How does a small protein grip a helical surface where greasy and charged side chains sit next to each other? The site here, on a coiled coil domain-containing protein from Candidatus Accumulibacter, mixes leucine, isoleucine, alanine and glycine with arginine and glutamate. A binder has to fit that uneven surface and make up for the water it displaces from polar groups. Nothing here was tested in a lab: the structures and all effects on binding are a model's predictions.

The target sequence: MSLKETKDAYIGKLKLQLDEWSADLDAIEAKARQADVEFKEKYQAKAEELRYQKTLAQGRINALQEAADDAWEELRNGSESIWGTVRQTFADAKAKFANK

The starting design, a 93-residue minibinder: SSLSPAQKAEAERLFKELEEIVAASGMPEDKKKELLALTEQYINQPKMLKVIKAYVKAGLKMYERIRAAGDEEAKKQLDGTLAELLIILRQAQ

Here is the predicted structure of the unmutated complex.
Amino acid sequence: MSLKETKDAYIGKLKLQLDEWSADLDAIEAKARQADVEFKEKYQAKAEELRYQKTLAQGRINALQEAADDAWEELRNGSESIWGTVRQTFADAKAKFANK
Amino acid sequence: SSLSPAQKAEAERLFKELEEIVAASGMPEDKKKELLALTEQYINQPKMLKVIKAYVKAGLKMYERIRAAGDEEAKKQLDGTLAELLIILRQAQ
């Protein structure tokens, strides 16, 4: 099994997760546009937070794409907690979005 | 273990490149200073050199897009890439 194949598979999984989060963010932004004054600020604040988190997740993917084959595991291990934080932030927003 | 002479030369080049992309970024000045200070602290560790190299290379690609066309999306991505490196370096402390 080649190291390139394993790295590409890992990056592919992260890109799919980022696509899901992008859709979640789009939905929250749409609700912010449709919300009345009472709820608009709440959705806008959440959208800003999620945009920041998405930017961090994209940064990890960009760095993984540039990592040498003998370095990508070090990058993976060093940034795993960041990905977990992004995942939790989107999960929490999705739950609030459904609960209102 | 410590860096080889080739790795030390690489670390010096990467740090200068990081200075350039940090200067081009929209990061607050205090975070720019912190990122450079932490990078200087950790870049001489072989494992951290590999991590820093990946982020600098990614940042350089975004920097090229910014210089060539003023690419606003690339500037946002540069800010995110550098912010993630800062978080990683903070966790190493």

The binder's third helix lies along target residues N62, A63, E66, A67, A71, E74 and L75, while its fourth meets the target's L56, R60, S79, S81 and I82. Each variant is built on and compared with the baseline, the best design up to that point.

What happens with I21A and K76R together? The binder's I21, in helix 1, has no lasting contact with the target, and its K76, in helix 4, only grazes the target's T55.

Result: Computed binding goes up, and both substitutions enter the baseline. A21 stays out of the interface, R76 still just brushes T55, and the binder's M62 loses contact with the target's N62. These contacts do not explain the gain.

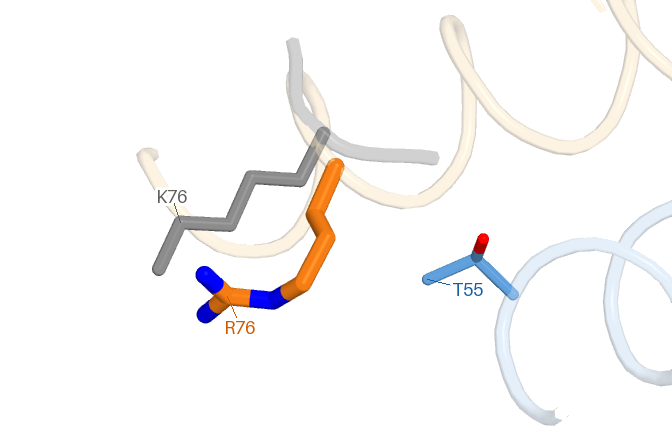
K76R near the target's T55, with the old side chain gray, the new one orange and target residues blue. Here and below, any dashes link polar atoms that lie close in one sampled model; some don't hold up in repeat predictions, and the text doesn't count them.

How does the binder respond to A54S with G80A? Its A54, in helix 3, rests against the target's A67, and its G80, in helix 4, lightly touches the target's T55, L56 and G59.

Result: The variant underperforms badly in silico, and the model cannot place it reliably on the target. A hydroxyl may be unwelcome against alanine, or a methyl may crowd position 80, but the pair cannot be separated.

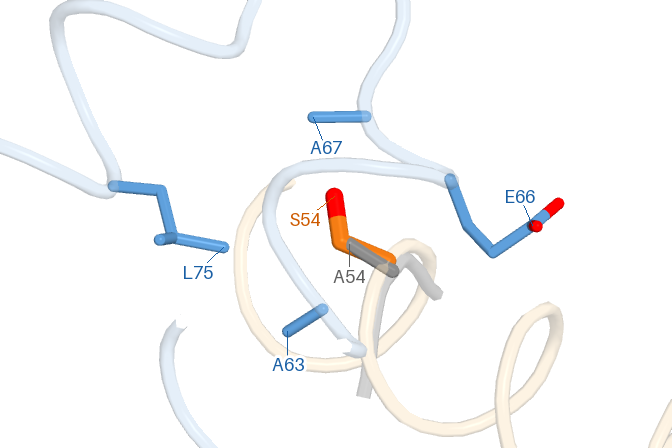
A54S with target residues A63, E66, A67 and L75.

What does Y55K do? The binder's Y55, in helix 3, lies against the target's A63 and L75.

Result: This substitution is predicted to weaken binding sharply, leaving no trustworthy model of the complex. Lysine probably fails to replace the ring's broad surface and brings a charge to a nonpolar patch.

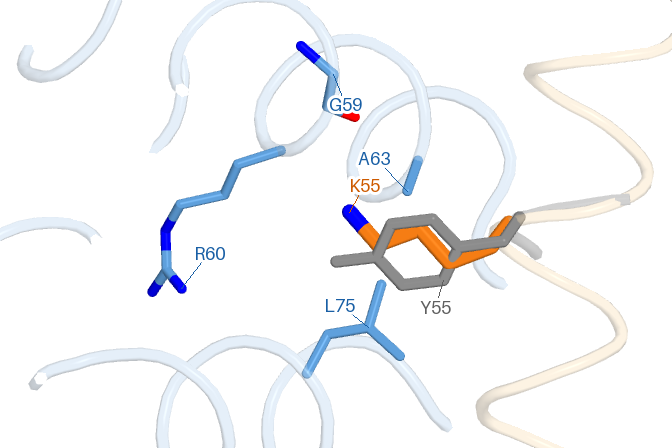
Y55K laid onto the baseline's pose, with target residues G59, R60, A63 and L75.

What follows from E84W? The binder's E84, in helix 4, touches the target's R60 and I82 and hydrogen bonds to the backbone of R60.

Result: The variant comes out ahead in the prediction, and W84 is carried forward. The indole reaches the target's L56, A57, R60, S79, I82 and W83 and hydrogen bonds to S79. The binder's Q91 trades its hydrogen bond with target S81 for contact with I82, and its I88 leaves S79. The likely gain is a ring covering hydrophobic surface that glutamate served poorly.

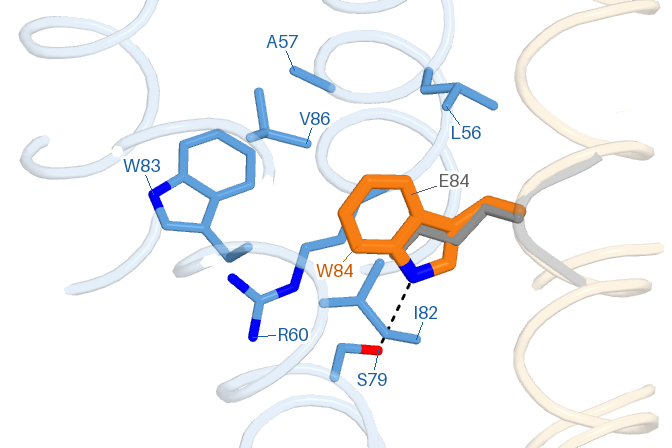
E84W among target residues L56, A57, R60, S79, I82, W83 and V86.

How do Y55F and R76M fare together? The binder's Y55 contacts the target's A63 and L75, and its R76 skims the target's T55.

Result: Computed binding goes down, so the baseline stands. F55 keeps the tyrosine's partners and M76 remains marginal, while the binder's A54 loses a contact with target L75. The missing hydroxyl or the missing charge could be responsible; the contacts do not say which.

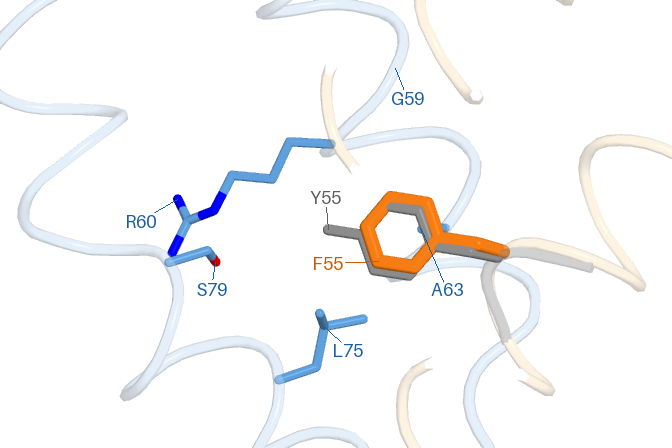
Y55F with target residues G59, R60, A63, L75 and S79.

What about K50R, which keeps the positive charge? The binder's K50, in helix 3, leans on the target's A71 and forms a salt bridge with its D70.

Result: The swap is computed to be strongly unfavorable. R50 still touches A71 but pairs with the target's E74 instead of D70, and the binder's W84 loses target A57. The bulkier guanidinium may shift how the helix sits, though such modest changes hardly account for so large a drop.

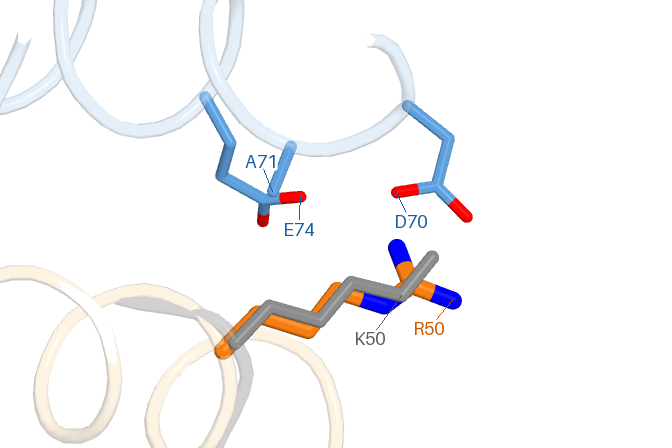
K50R beside target residues D70, A71 and E74.

What does Y55K do now that the baseline carries W84? The binder's Y55 still sits against the target's A63 and L75.

Result: Again the variant falls far behind in the prediction, with no dependable placement on the target. The tryptophan on helix 4 apparently cannot make up for losing the ring on helix 3.

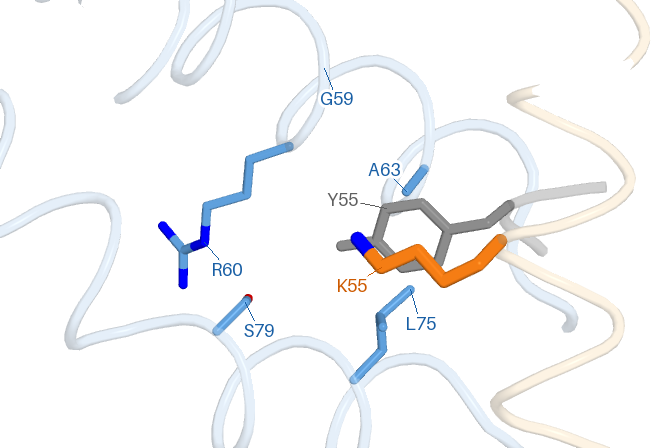
Y55K with target residues G59, R60, A63, L75 and S79.

What comes of pairing A54K with W84D? The binder's A54 nestles against the target's A67 and L75, and its W84 spans the patch around the target's L56, R60, S79 and I82.

Result: Computed binding drops steeply, and the model finds no convincing arrangement for the two proteins. Both substitutions put a charge against largely nonpolar surface, so either could plausibly do the damage.

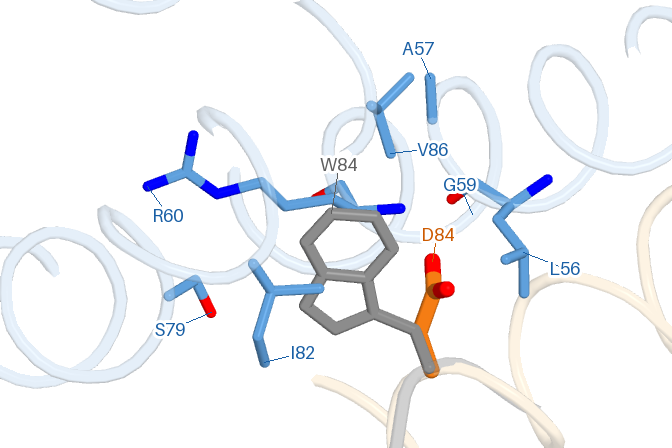
W84D laid onto the baseline's pose, with target residues L56, A57, G59, R60, S79, I82 and V86.

How does W84F compare? The binder's W84 contacts the target's L56, A57, R60, S79, I82 and W83, with a hydrogen bond to S79.

Result: Phenylalanine outperforms tryptophan in silico and joins the baseline. F84 retains L56, R60, S79 and I82, giving up A57, W83 and the hydrogen bond. The smaller ring may simply seat more comfortably in the heart of the patch, a reminder that touching more residues need not mean fitting better.

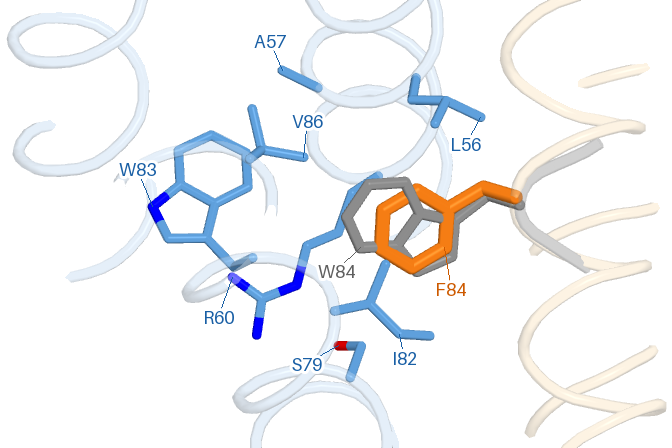
W84F among target residues L56, A57, R60, S79, I82, W83 and V86.

What is the effect of V51L with A83K? The binder's V51, in helix 3, meets the target's L75, and its A83, in helix 4, sits at the fringe of the target's Y52 and L56.

Result: The pair is predicted to weaken binding greatly. L51 and K83 keep the same neighbors, but the binder's A54 loses L75. Both side chains are larger than before, and either might nudge the helices off their seat.

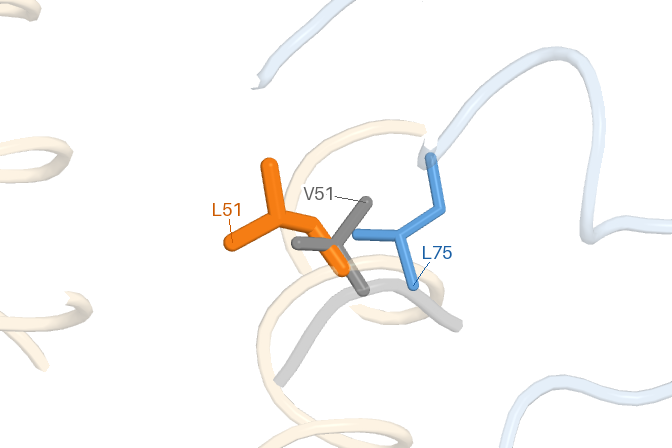
V51L next to the target's L75.

Where do A54H and Y55L lead? These adjacent binder residues cover the target's A67 and L75, from position 54, and its A63, from position 55.

Result: The variant underperforms by a wide margin in silico, and its position on the target is uncertain. Histidine may be too large for the space alanine fills, and leucine may cover less than tyrosine does.

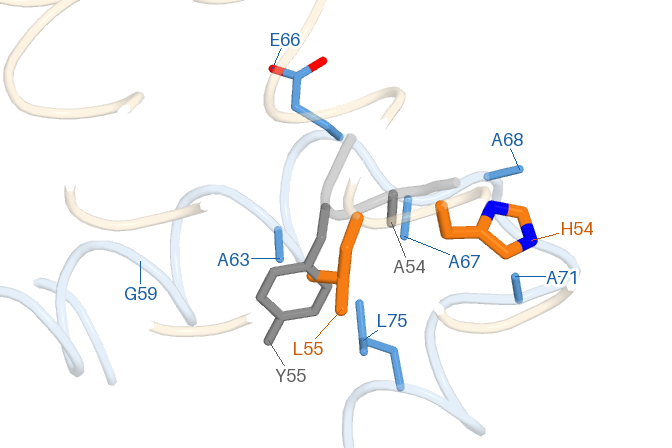
A54H and Y55L with target residues G59, A63, E66, A67, A68, A71 and L75.

And A54M together with A58D? The binder's A54 faces the target's A67 and L75, while its A58, a turn farther along helix 3, touches the target's N62.

Result: This combination is computed to be highly unfavorable, with no credible docked structure. Methionine could crowd a close approach between helices, and aspartate could be repelled by the target's nearby E66. Every replacement of A54 so far is larger and fares badly, though each comes with a second substitution.

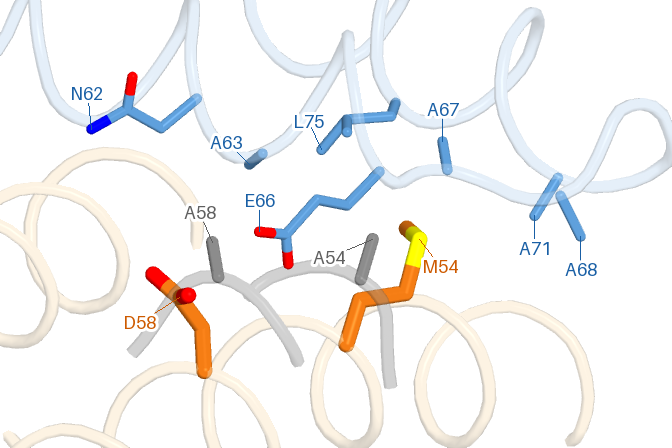
A54M and A58D with target residues N62, A63, E66, A67, A68, A71 and L75.

What do V51R and K61M do together? The binder's V51 contacts the target's L75, and its K61, in helix 3, forms a salt bridge with the target's E66.

Result: Computed binding falls a long way. R51 still reaches L75, and M61 touches E66 but cannot pair with its charge. The binder's A54 loses L75, and its Q91 loses target I82 as its I88 picks up S79 and I82. Breaking an ion pair and putting arginine against leucine are both plausible costs.

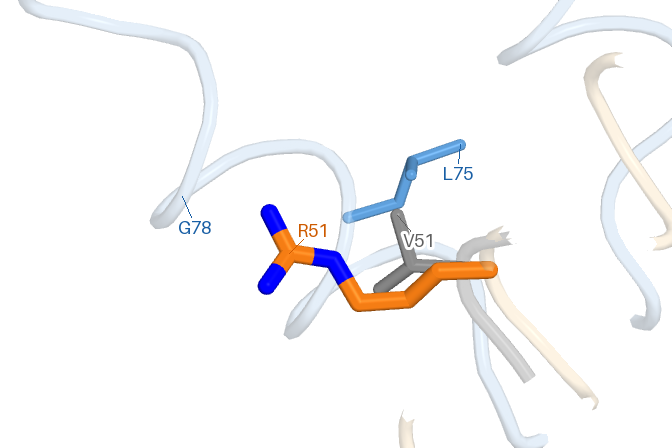
V51R near target residues L75 and G78.

How does K57R with F84Q turn out? The binder's K57, in helix 3, lies alongside the target's E66, and its F84 covers the target's L56, R60, S79 and I82.

Result: The variant comes out far behind in the prediction. R57 gains a salt bridge to E66, as does the binder's K47 to target E74, and Q84 hydrogen bonds to the backbone of L56 while still touching R60 and I82. However, the binder's V51 and A54 both lose target L75. The new polar links probably cannot repay the lost hydrophobic packing.

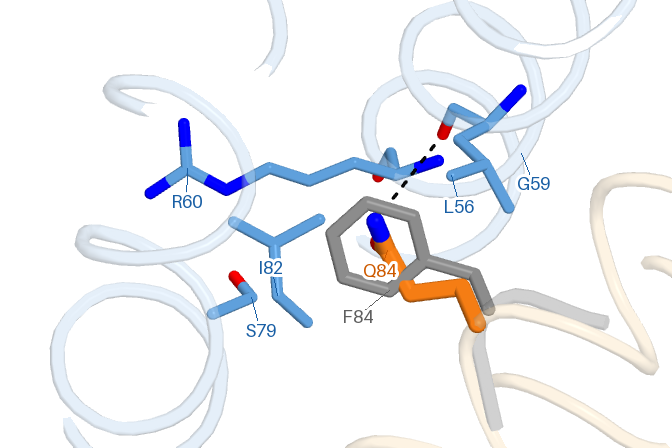
F84Q with target residues L56, G59, R60, S79 and I82.

What if A83D and F84D place two acids side by side? The binder's A83 grazes the target's Y52 and L56, and its F84 sits against the target's L56, R60, S79 and I82.

Result: Together they are predicted to weaken binding substantially. D83 contacts Y52, D84 forms a salt bridge with R60, and the binder's Y55 hydrogen bonds to that same arginine. Yet position 84 no longer covers L56 or I82, and the binder's V51 and A54 leave target L75. Charge pairing again seems a poor exchange for buried nonpolar surface.

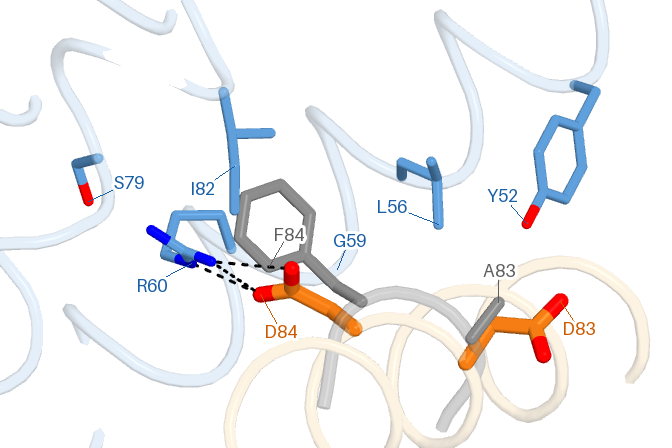
F84D and A83D with target residues Y52, L56, G59, R60, S79 and I82.

What does K50Y change? In this baseline, the binder's K50 rests on the target's A71.

Result: Tyrosine underperforms lysine heavily in silico. Y50 still meets A71, but the binder's K47 loses target E74 and its A54 loses target L75. Since arginine keeps the charge and also fares badly, the position may need lysine's slim, flexible shape.

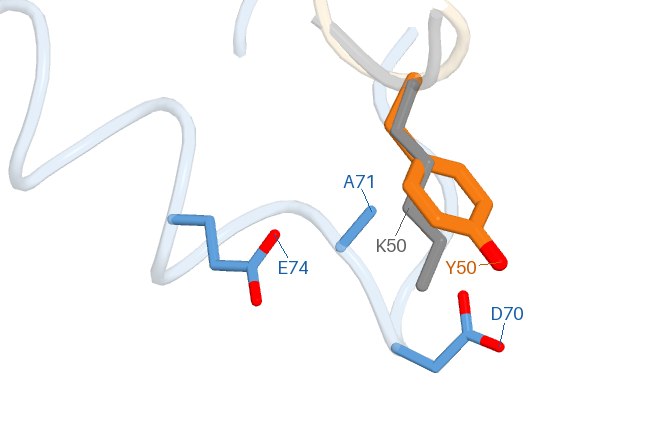
K50Y beside target residues D70, A71 and E74.

What happens when A83G accompanies I87L? The binder's A83 is only just in reach of the target's Y52 and L56, and its I87, a turn along helix 4, contacts the target's L56 and I82.

Result: The pair is computed to be favorable, and both substitutions are kept. G83 only brushes L56, and L87 has the same partners as isoleucine. The binder's I88 gains target S79 and I82, and its M62 regains target N62, while its Q77 loses target Q58. Less bulk at 83 or different branching at 87 may let the helix settle closer, but neither is tested alone.

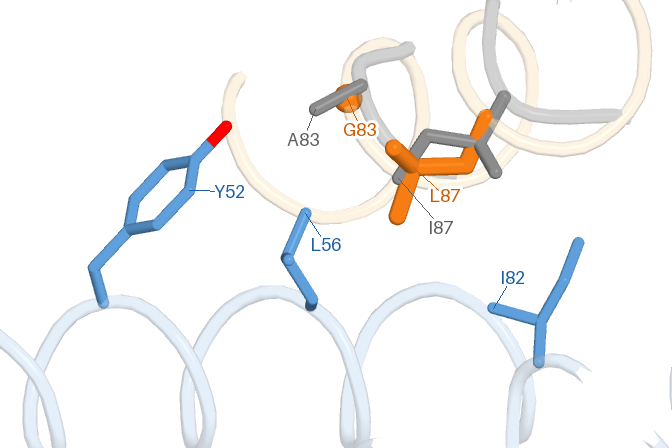
I87L and A83G with target residues Y52, L56 and I82.

What is the effect of K47Y? The binder's K47, in helix 3, lies against the target's E74.

Result: Computed binding is essentially unchanged, so K47 stays. Y47 also touches E74, and the binder gains a salt bridge from its K57 to target E66 and a contact from its Q77 to target Q58. This peripheral position may not depend on a positive charge.

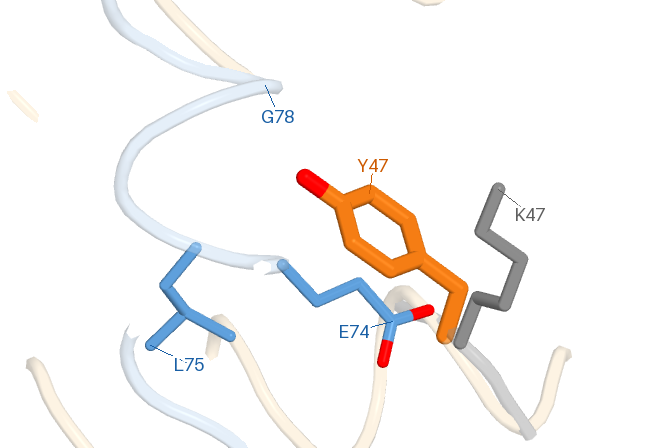
K47Y near target residues E74, L75 and G78.

The best design overall carries I21A, K76R, A83G, E84F and I87L. It comes out far ahead of the starting design in the prediction, and the model is confident of its interface.

The final sequence: SSLSPAQKAEAERLFKELEEAVAASGMPEDKKKELLALTEQYINQPKMLKVIKAYVKAGLKMYERIRAAGDEEAKRQLDGTLGFLLLILRQAQ

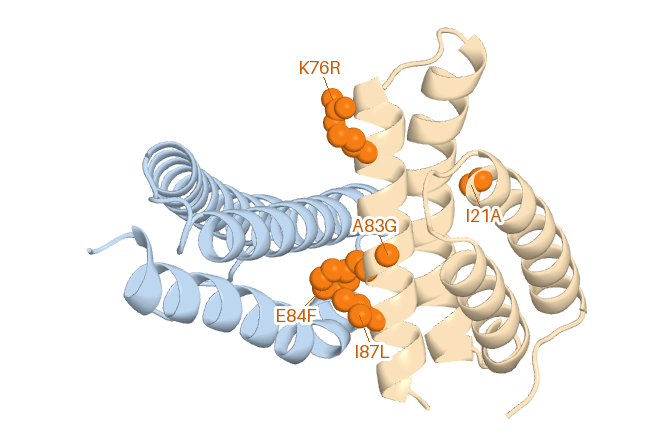
The whole final complex, with the target pale blue, the binder pale orange and the side chains that differ from the start as orange spheres.

For this target, the predictions favor hydrophobic coverage of two patches. On helix 4, binder position 84 does best with an aromatic ring, phenylalanine ahead of tryptophan and both ahead of glutamate, set against the target's L56, R60, S79 and I82. The binder's L87 and I88 extend that cover, with glycine at 83 beside them. On helix 3, the favored arrangement keeps tyrosine at 55 against the target's A63 and R60, and compact V51 and A54 against its L75, though the evidence for 51 and 54 comes only from paired substitutions.

Around the edges, the predictions favor lysine at binder position 50, while position 47 accepts lysine or tyrosine. The best design also retains the salt bridge from its K61 to target E66 and has hydrogen bonds from its Q77 and Q91 to target N62 and S81. They argue against lysine at 55, arginine or tyrosine at 50 and, less directly, extra bulk at 51, 54 or 83. They also discourage trading the ring at 84 for a polar side chain, even one that makes a salt bridge.